Target, a bacterial TfoX C-terminal domain-containing protein: MRERPISALPNLGPKTAEWLAAVGITSEAELRAIGPVEAWQRLKAAQPELITVNALYALHGALTNQHWAALPQDLRALLRKDAGVE

Starting binder, a nanobody (numbered sequentially along the chain): EVQLVESGGGLVQPGGSLRLSCAASGRTDSITAMAWYRQAPGKGRELVAGITDGGGTYYADSVKGRFTISRDNAKNTLYLQMNSLRPEDTAVYYCVANVRVLSSPNPLVYTFKKYWGQGTLVTVSS

Computed backbone of the complex, before any changes:
């Protein structure tokens, strides 16, 4: 499988790729190995005023090929619980 | 639902080699990625190498060219070949699997859960 830059994944753009690189996540394979919850927790720890739960949904959607706005509400609730938000 | 058992750790001199193994059992068809993490004394856990179900691999910069991750799908076994070992590679190495967990009859409602092995100690010392 040819690896894509993070900014080419669904829901993720150049700015999010920059944020992920700042916390040491620079490739799709790395992001998949870490998983969306741990990736989000690193972003939140680095920039707690900027990073919201929308980034969590974006990360999960990027890895599951789903638009973040289309994630079912019960999936969003599970993601928040897994991430330690609710 | 997934069990991971590491082996192959030990004491080795600088420049030496070790091969770590991780046997996976249980719901192995739901594993989407596997990885090796390590934790040196007094430090946090660090992702060392990863492999996805599509075959994509990742290596931390500190181990590129020295470590090789591979997976034997028939045996559900993850390997880490560690060559040219250095004292700074000394750590407990953990096998990790990211597993797709369905939480609803709706197939779009799933999350990922990490499963961790017990760890195997690698000591690189003269």
């Amino acid at each position: 499988m040819r690896e894509r830059p993070i900014s080419a994944l669904p829901n993720l753009g150049p700015k999010t790729a920059e944020w992920l690189a700042a916390v040491g996540i620079t490739s799709e394979a790395e992001l998949r190995a870490i998983g969306p919850v741990e990736a989000w927790q690193r972003l939140k720890a680095a920039q707690p005023e900027l990073i919201t739960v929308n980034a969590l949904y974006a990360l999960h959607g990027a890895l599951t090929n789903q638009h973040w706005a289309a994630l079912p509400q019960d999936l969003r609730a599970l993601l928040r619980k897994d991430a330690g938000v609710e | 639902e997934v069990q991971l058992v590491e082996s192959g750790g030990g004491l080795v001199q600088p420049g030496g080699s070790l091969r770590l193994s991780c046997a996976a059992s249980g719901r192995t068809d739901s594993i989407t990625a596997m990885a090796w993490y390590r934790q040196a004394p007094g430090k946090g856990r660090e992702l060392v190498a990863g492999i996805t179900d599509g075959g994509g691999t990742y290596y931390a910069d500190s181990v590129k060219g020295r470590f090789t991750i591979s997976r034997d799908n028939a045996k559900n076994t993850l390997y880490l070949q560690m060559n040219s070992l250095r004292p700074e590679d000394t750590a407990v190495y953990y096998c990790v699997a990211n597993v797709r967990v369905l939480s609803s009859p709706n197939p779009l409602v799933y999350t990922f859960k990490k499963y961790w092995g017990q760890g195997t100690l690698v000591t690189v010392s003269s």

All structures, and all gains, losses and neutral effects, are computational estimates rather than measurements.

## Trial 1: Y58A

Against the starting design, Y58A in CDR2 is predicted to make a better binder. The tyrosine rests against target A29 and E30 and hydrogen-bonds to E30. Alanine gives up that bond but still touches both residues, while the binder's framework gains packing, Y37 against target E38 and L47 against target E30. A small side chain may let the nanobody settle more closely on this helical surface. The variant becomes the baseline.

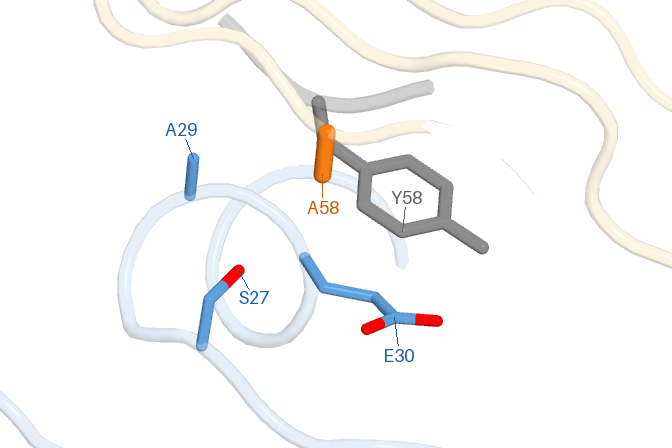
Y58A beside target S27, A29 and E30, with the old side chain in gray, the new one in orange and target residues in blue. Dashes in these pictures mark polar contacts in a single prediction; the discussion ignores those that don't recur across predictions.

## Trial 2: A33Y

If the baseline acquires A33Y in CDR1, the complex is expected to be far less stable. The binder's alanine only grazes target R32 and A33, and the tyrosine variant cannot be placed reliably on the target. There is probably too little room here for an aromatic ring, and alanine is kept.

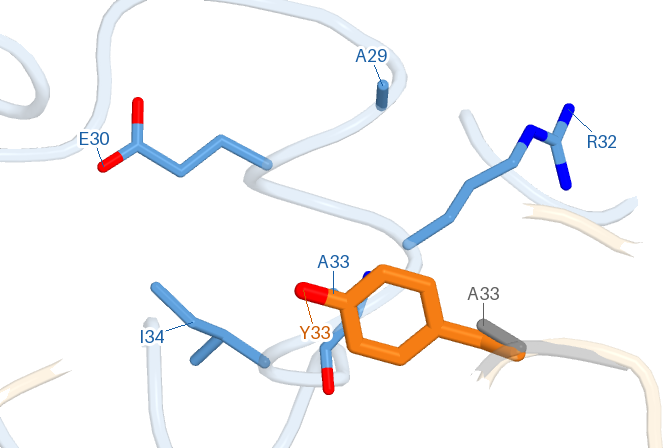
A33Y, overlaid on the earlier design's pose, near target R32, A33 and I34.

## Trial 3: T111R

Compared with the baseline, the binder carrying T111R in CDR3 shows a gain in predicted affinity. Threonine makes only marginal contact with target H60, L75, L78, L79 and D82. Arginine lies against target L78 and D82 and forms a salt bridge with D82, and the neighboring binder residue F112 adds packing with target L63. Either the fuller contact or the charge pair could contribute. T111R joins Y58A in the baseline.

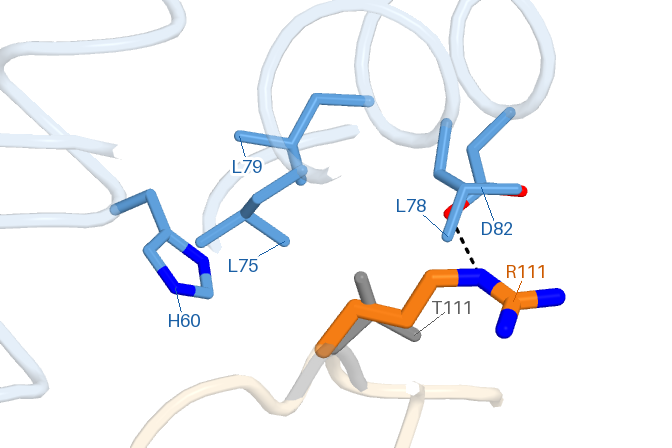
T111R among target H60, L75, L78, L79 and D82.

## Trial 4: A58V

For A58V in CDR2, the prediction is worse binding than the baseline. Valine touches target A29 and E30 just as alanine does. However, binder L47 loses the contact with target E30 that appeared in trial 1, although binder V109 gains one with target P72. The branched side chain plausibly holds the framework off the helix. Alanine stays.

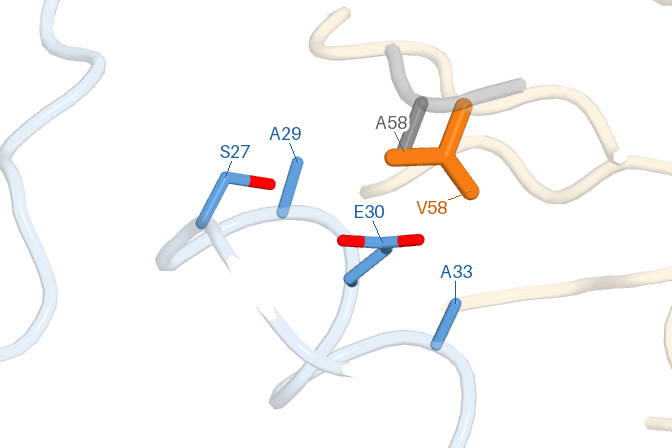
A58V beside target S27, A29, E30 and A33.

## Trial 5: T52D

T52D in CDR2 appears to leave computed affinity below the baseline's. Threonine sits against target A29 and R32. Aspartate keeps the R32 contact, now shared by binder A33, but loses A29 and brings a negative charge close to target E3. Repulsion and lost packing probably outweigh any attraction to the arginine, and the mutation is dropped.

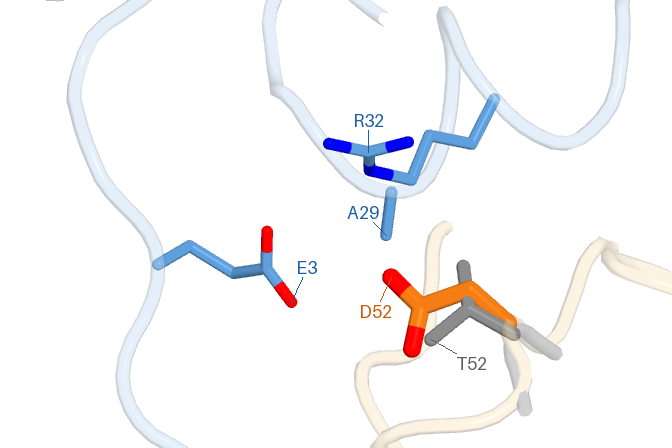
T52D with target E3, A29 and R32.

## Trial 6: R111L

Against the baseline, R111L in CDR3 is predicted to leave binding about unchanged. Leucine cannot form the salt bridge, but it still touches target L78 and D82 and adds L79. Binder V109 also gains contacts with target P72 and D74. Hydrophobic packing on this leucine-rich patch seems to make up for the lost charge pair. The baseline retains arginine.

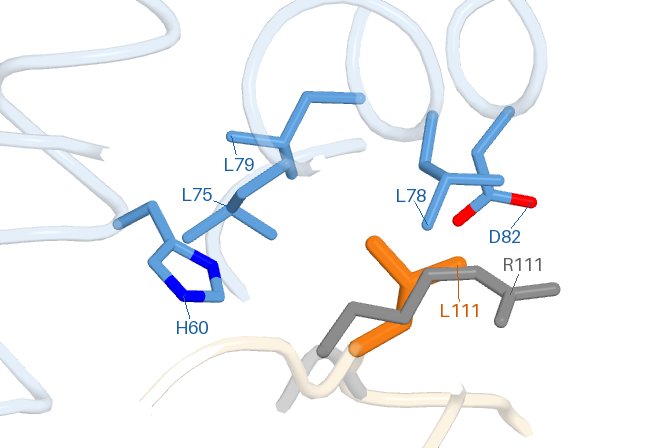
R111L among target H60, L75, L78, L79 and D82.

## Trial 7: A58W

With A58W in CDR2, the modelled complex is far less stable than the baseline's. Tryptophan contacts target V23 instead of A29 and E30, and the binder loses the packing of Y37 on target E38 and of F112 on target L63. This suggests that the large ring does not fit the original site and forces a different pose. It is not carried forward.

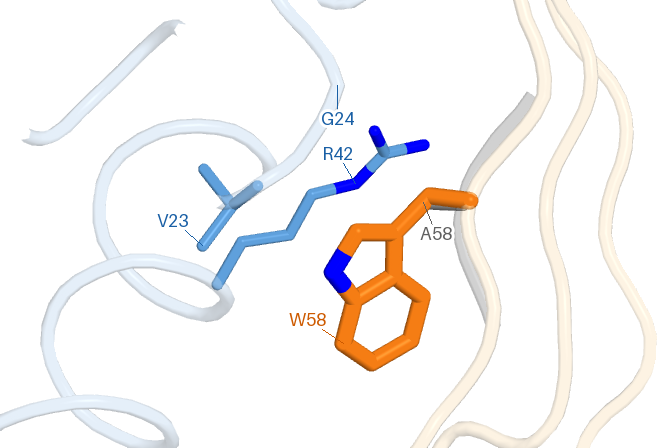
A58W, with the old binder overlaid on the new pose, near target V23, G24 and R42.

## Trial 8: T57V

Relative to the baseline, the binder carrying T57V in CDR2 shows essentially no change in predicted affinity. Threonine brushes target A29, and the similarly shaped valine brushes target E3 and A29. Neither engages firmly, so the hydroxyl seems to matter little at this edge of the interface. Threonine remains.

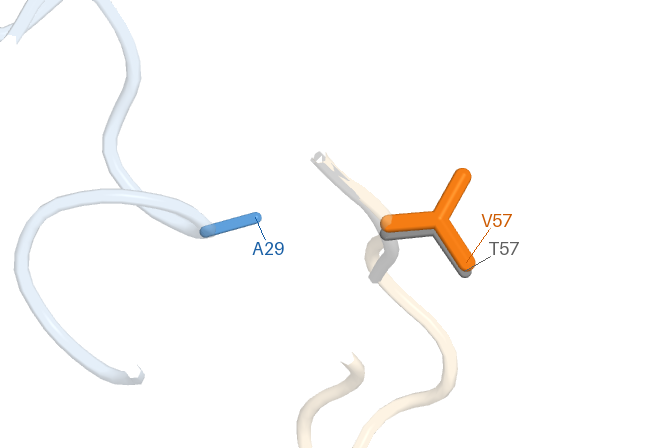
T57V next to target A29.

## Trial 9: T52D+A58M+R111L

For T52D+A58M+R111L, spanning CDR2 and CDR3, much worse binding than the baseline is expected. Binder D52 again loses target A29 and approaches the like-charged E3. Binder M58 keeps target E30 but not A29, and framework L47 loses E30. Binder L111 again trades the salt bridge for contact with target L79.

Added packing by binder A33 and V109 evidently does not compensate. Since T52D alone is unfavorable and R111L alone is neutral, the CDR2 pair is the likelier cause, though methionine's share is not isolated. None of the three is kept.

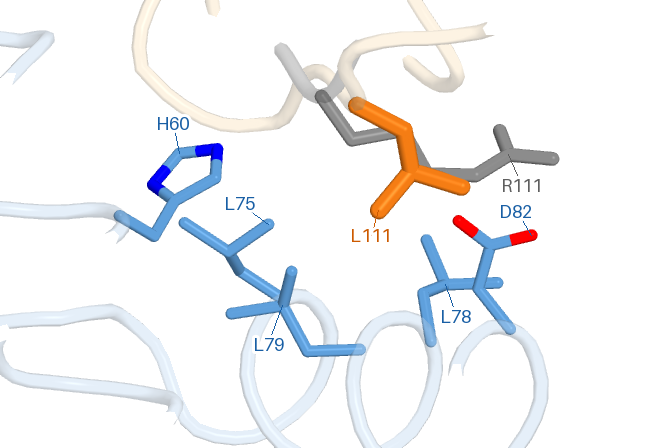
R111L, from the combined variant, with target L75, L78, L79 and D82.

## Trial 10: R111K

R111K in CDR3 appears to leave predicted affinity far below the baseline's. Arginine contacts target L78 and pairs with D82, whereas the lysine variant has no dependable binding geometry. Lysine keeps the charge, and uncharged leucine is tolerated here, so positive charge seems neither sufficient nor necessary. The contacts do not explain so large a loss. Arginine stays.

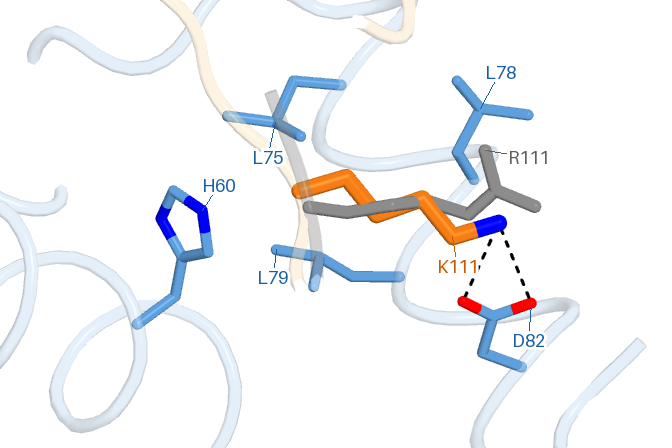
R111K among target H60, L75, L78, L79 and D82.

## Trial 11: G56N+S103V+Y110T

Against the baseline, G56N+S103V+Y110T is predicted to make a far better binder. In CDR2, N56 remains peripheral, skimming target M1 as well as the E3 and A29 that glycine approaches. In CDR3, V103 turns serine's faint contact with target L78 into packing, a natural match of two hydrophobic side chains. Binder T110 keeps the backbone hydrogen bond to target H60 but gives up tyrosine's contact with target T64, which binder R100 now takes up.

A better fit of CDR3 is a plausible explanation, but no mutation is tested alone and none can be credited individually. All three enter the baseline.

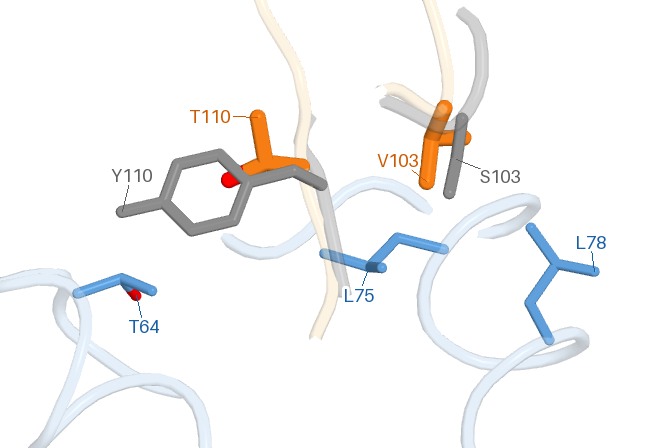
Y110T and S103V with target T64, L75 and L78.

## Trial 12: A35K+T57H+A58S

If the new baseline acquires A35K+T57H+A58S, the complex is expected to be much less stable. Beforehand, A35 in CDR1 lightly touches target A33, T57 in CDR2 grazes target A29, and binder A58 rests on target A29 and E30. The variant has no reliable placement. A long, charged lysine in a confined space could be responsible, but the three effects cannot be separated. The set is discarded.

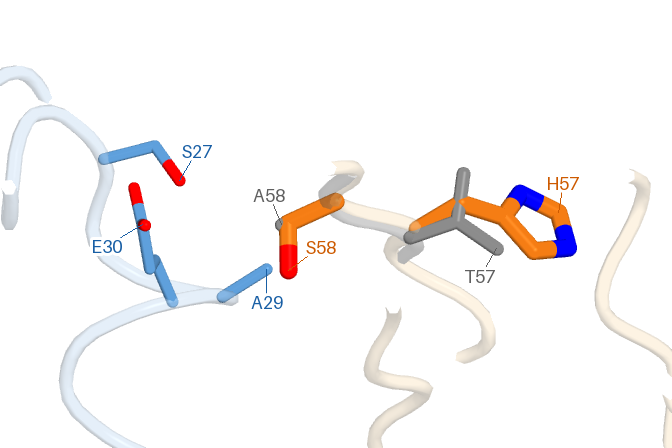
A58S and T57H, overlaid on the earlier design's pose, near target S27, A29 and E30.

## Trial 13: A58L+R100H+V109W

Compared with the baseline, the binder carrying A58L+R100H+V109W shows a large loss of computed affinity. Each mutation replaces a packing residue: A58 in CDR2 meets target A29 and E30, while R100 and V109 in CDR3 meet target T64 and L75, respectively. The new contacts are too uncertain to describe. A penalty for leucine would fit the other large residues at position 58, though either CDR3 change may also contribute. The baseline stands.

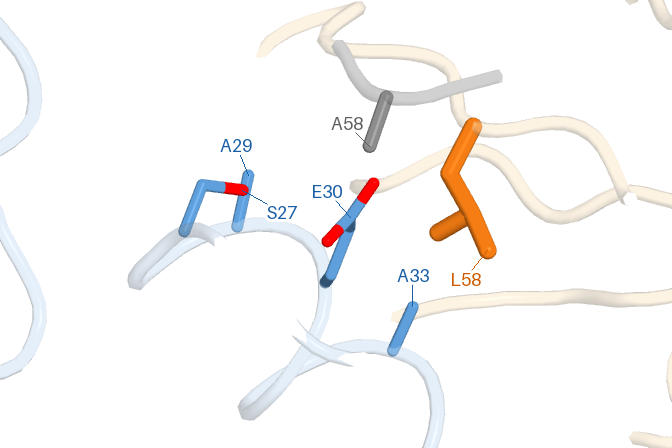
A58L beside target S27, A29, E30 and A33.

## Trial 14: N56F+N98L+R100L

For N56F+N98L+R100L, the prediction is far worse binding than the baseline. Binder N56 in CDR2 lies at the rim near target M1, E3 and A29. In CDR3, N98 hydrogen-bonds to the backbone of target R32 and A33, and R100 leans on target T64. No trustworthy pose emerges once all three are hydrophobic. Leucine cannot reproduce the side-chain hydrogen bonds of N98, which is one possible cause among several. These mutations are dropped.

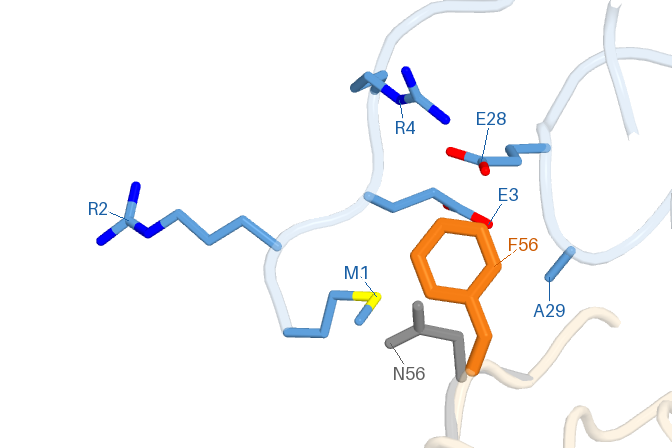
N56F, overlaid on the earlier design's pose, near target M1, E3 and A29.

## Trial 15: T110N

T110N in CDR3 appears to leave modelled affinity far lower than the baseline's. Threonine bonds to target H60 through its backbone, and the asparagine variant cannot be positioned with confidence. Asparagine could in principle make the same bond, as the larger tyrosine does, so the contacts do not account for the result. An effect on loop shape is possible. Threonine is kept.

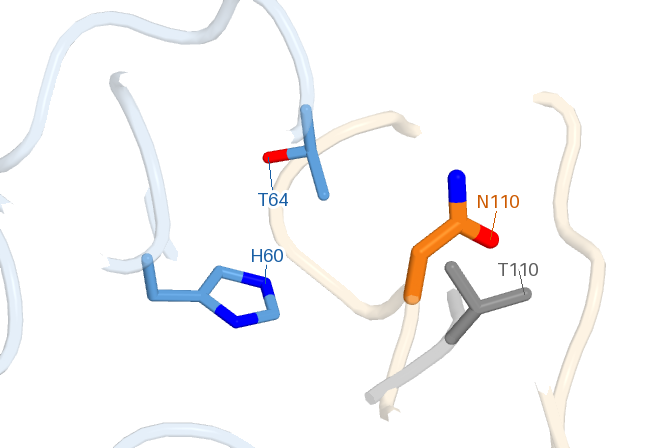
T110N, overlaid on the earlier design's pose, with target H60 and T64.

## Trial 16: A35F

Against the baseline, A35F in CDR1 is predicted to make a much poorer binder. Alanine only just reaches target A33, and with phenylalanine no convincing complex is obtained. As at binder position 33, a light contact need not mean spare room: the ring probably crowds the target helix or neighboring binder residues. Alanine remains.

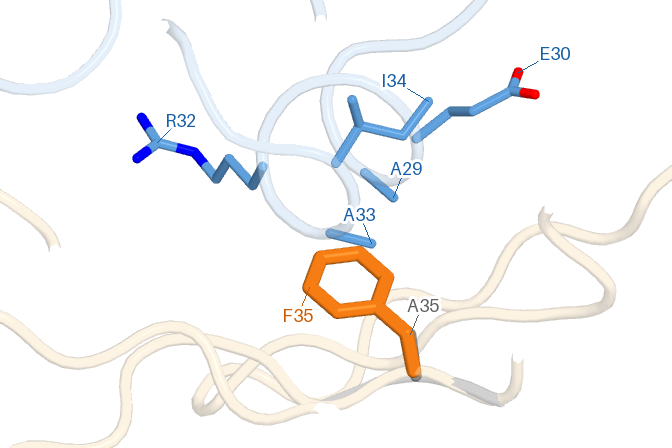
A35F, overlaid on the earlier design's pose, near target R32, A33 and I34.

## Trial 17: G50S

With G50S in CDR2, the complex is expected to be less stable than the baseline's. Glycine lies just within reach of target A33, and serine adds only glancing contacts with target A29 and E30. Binder A33 gains packing on target A33, but binder A58 loses target A29, and binder N98 loses its hydrogen bond to the backbone of target A33. Even a small side chain seems to shift the fit against this helix. Glycine is retained.

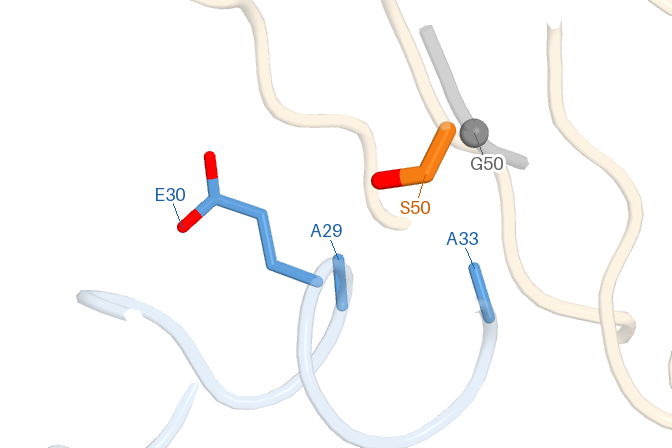
G50S beside target A29, E30 and A33.

## Final design and target preferences

The best design overall is that of trial 11, carrying G56N+Y58A+S103V+Y110T+T111R. It is predicted to bind far better than the start, and its interface is modelled with confidence.

Final sequence: EVQLVESGGGLVQPGGSLRLSCAASGRTDSITAMAWYRQAPGKGRELVAGITDGGNTAYADSVKGRFTISRDNAKNTLYLQMNSLRPEDTAVYYCVANVRVLVSPNPLVTRFKKYWGQGTLVTVSS

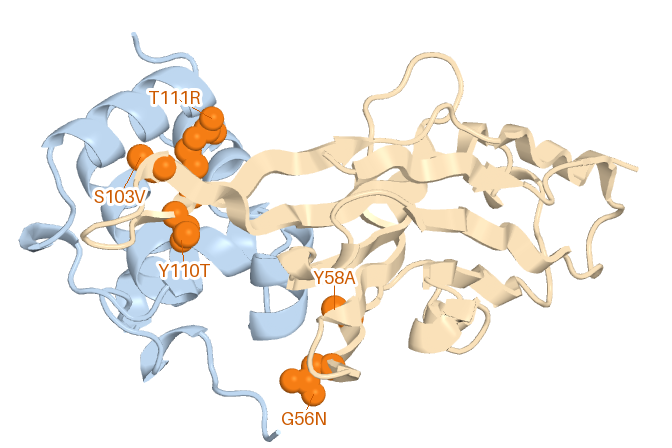
The final complex, with the target in pale blue, the binder in pale orange and side chains that differ from the start as orange spheres.

The predictions favor a binder that lies close against the target from A29 to E38. This calls for small side chains on the facing surface: alanine at binder positions 33, 35 and 58, and glycine at 50, with a neutral threonine at 52. Around them, binder L47 covers target E30 and I34, N98 hydrogen-bonds to the target backbone, and Y37 and K114 engage target E38 through a hydrogen bond and a salt bridge, respectively. These four are never mutated alone, so their value is inferred from their contacts.

On the target's other contacted helices, the predictions favor largely nonpolar packing from CDR3. Binder V103 and V109 meet target L78 and L75, F112 lies among target P36, H60, L63 and T64, and R100 also rests on T64. Binder T110 supplies a backbone hydrogen bond to target H60. Position 111 accepts either arginine, which pairs with target D82, or leucine, which adds hydrophobic contact.

The changes that the predictions disfavor are aromatic rings at binder positions 33 and 35, added bulk at 50 and 58, a negative charge at 52 near target E3, and two seemingly conservative substitutions, asparagine at 110 and lysine at 111.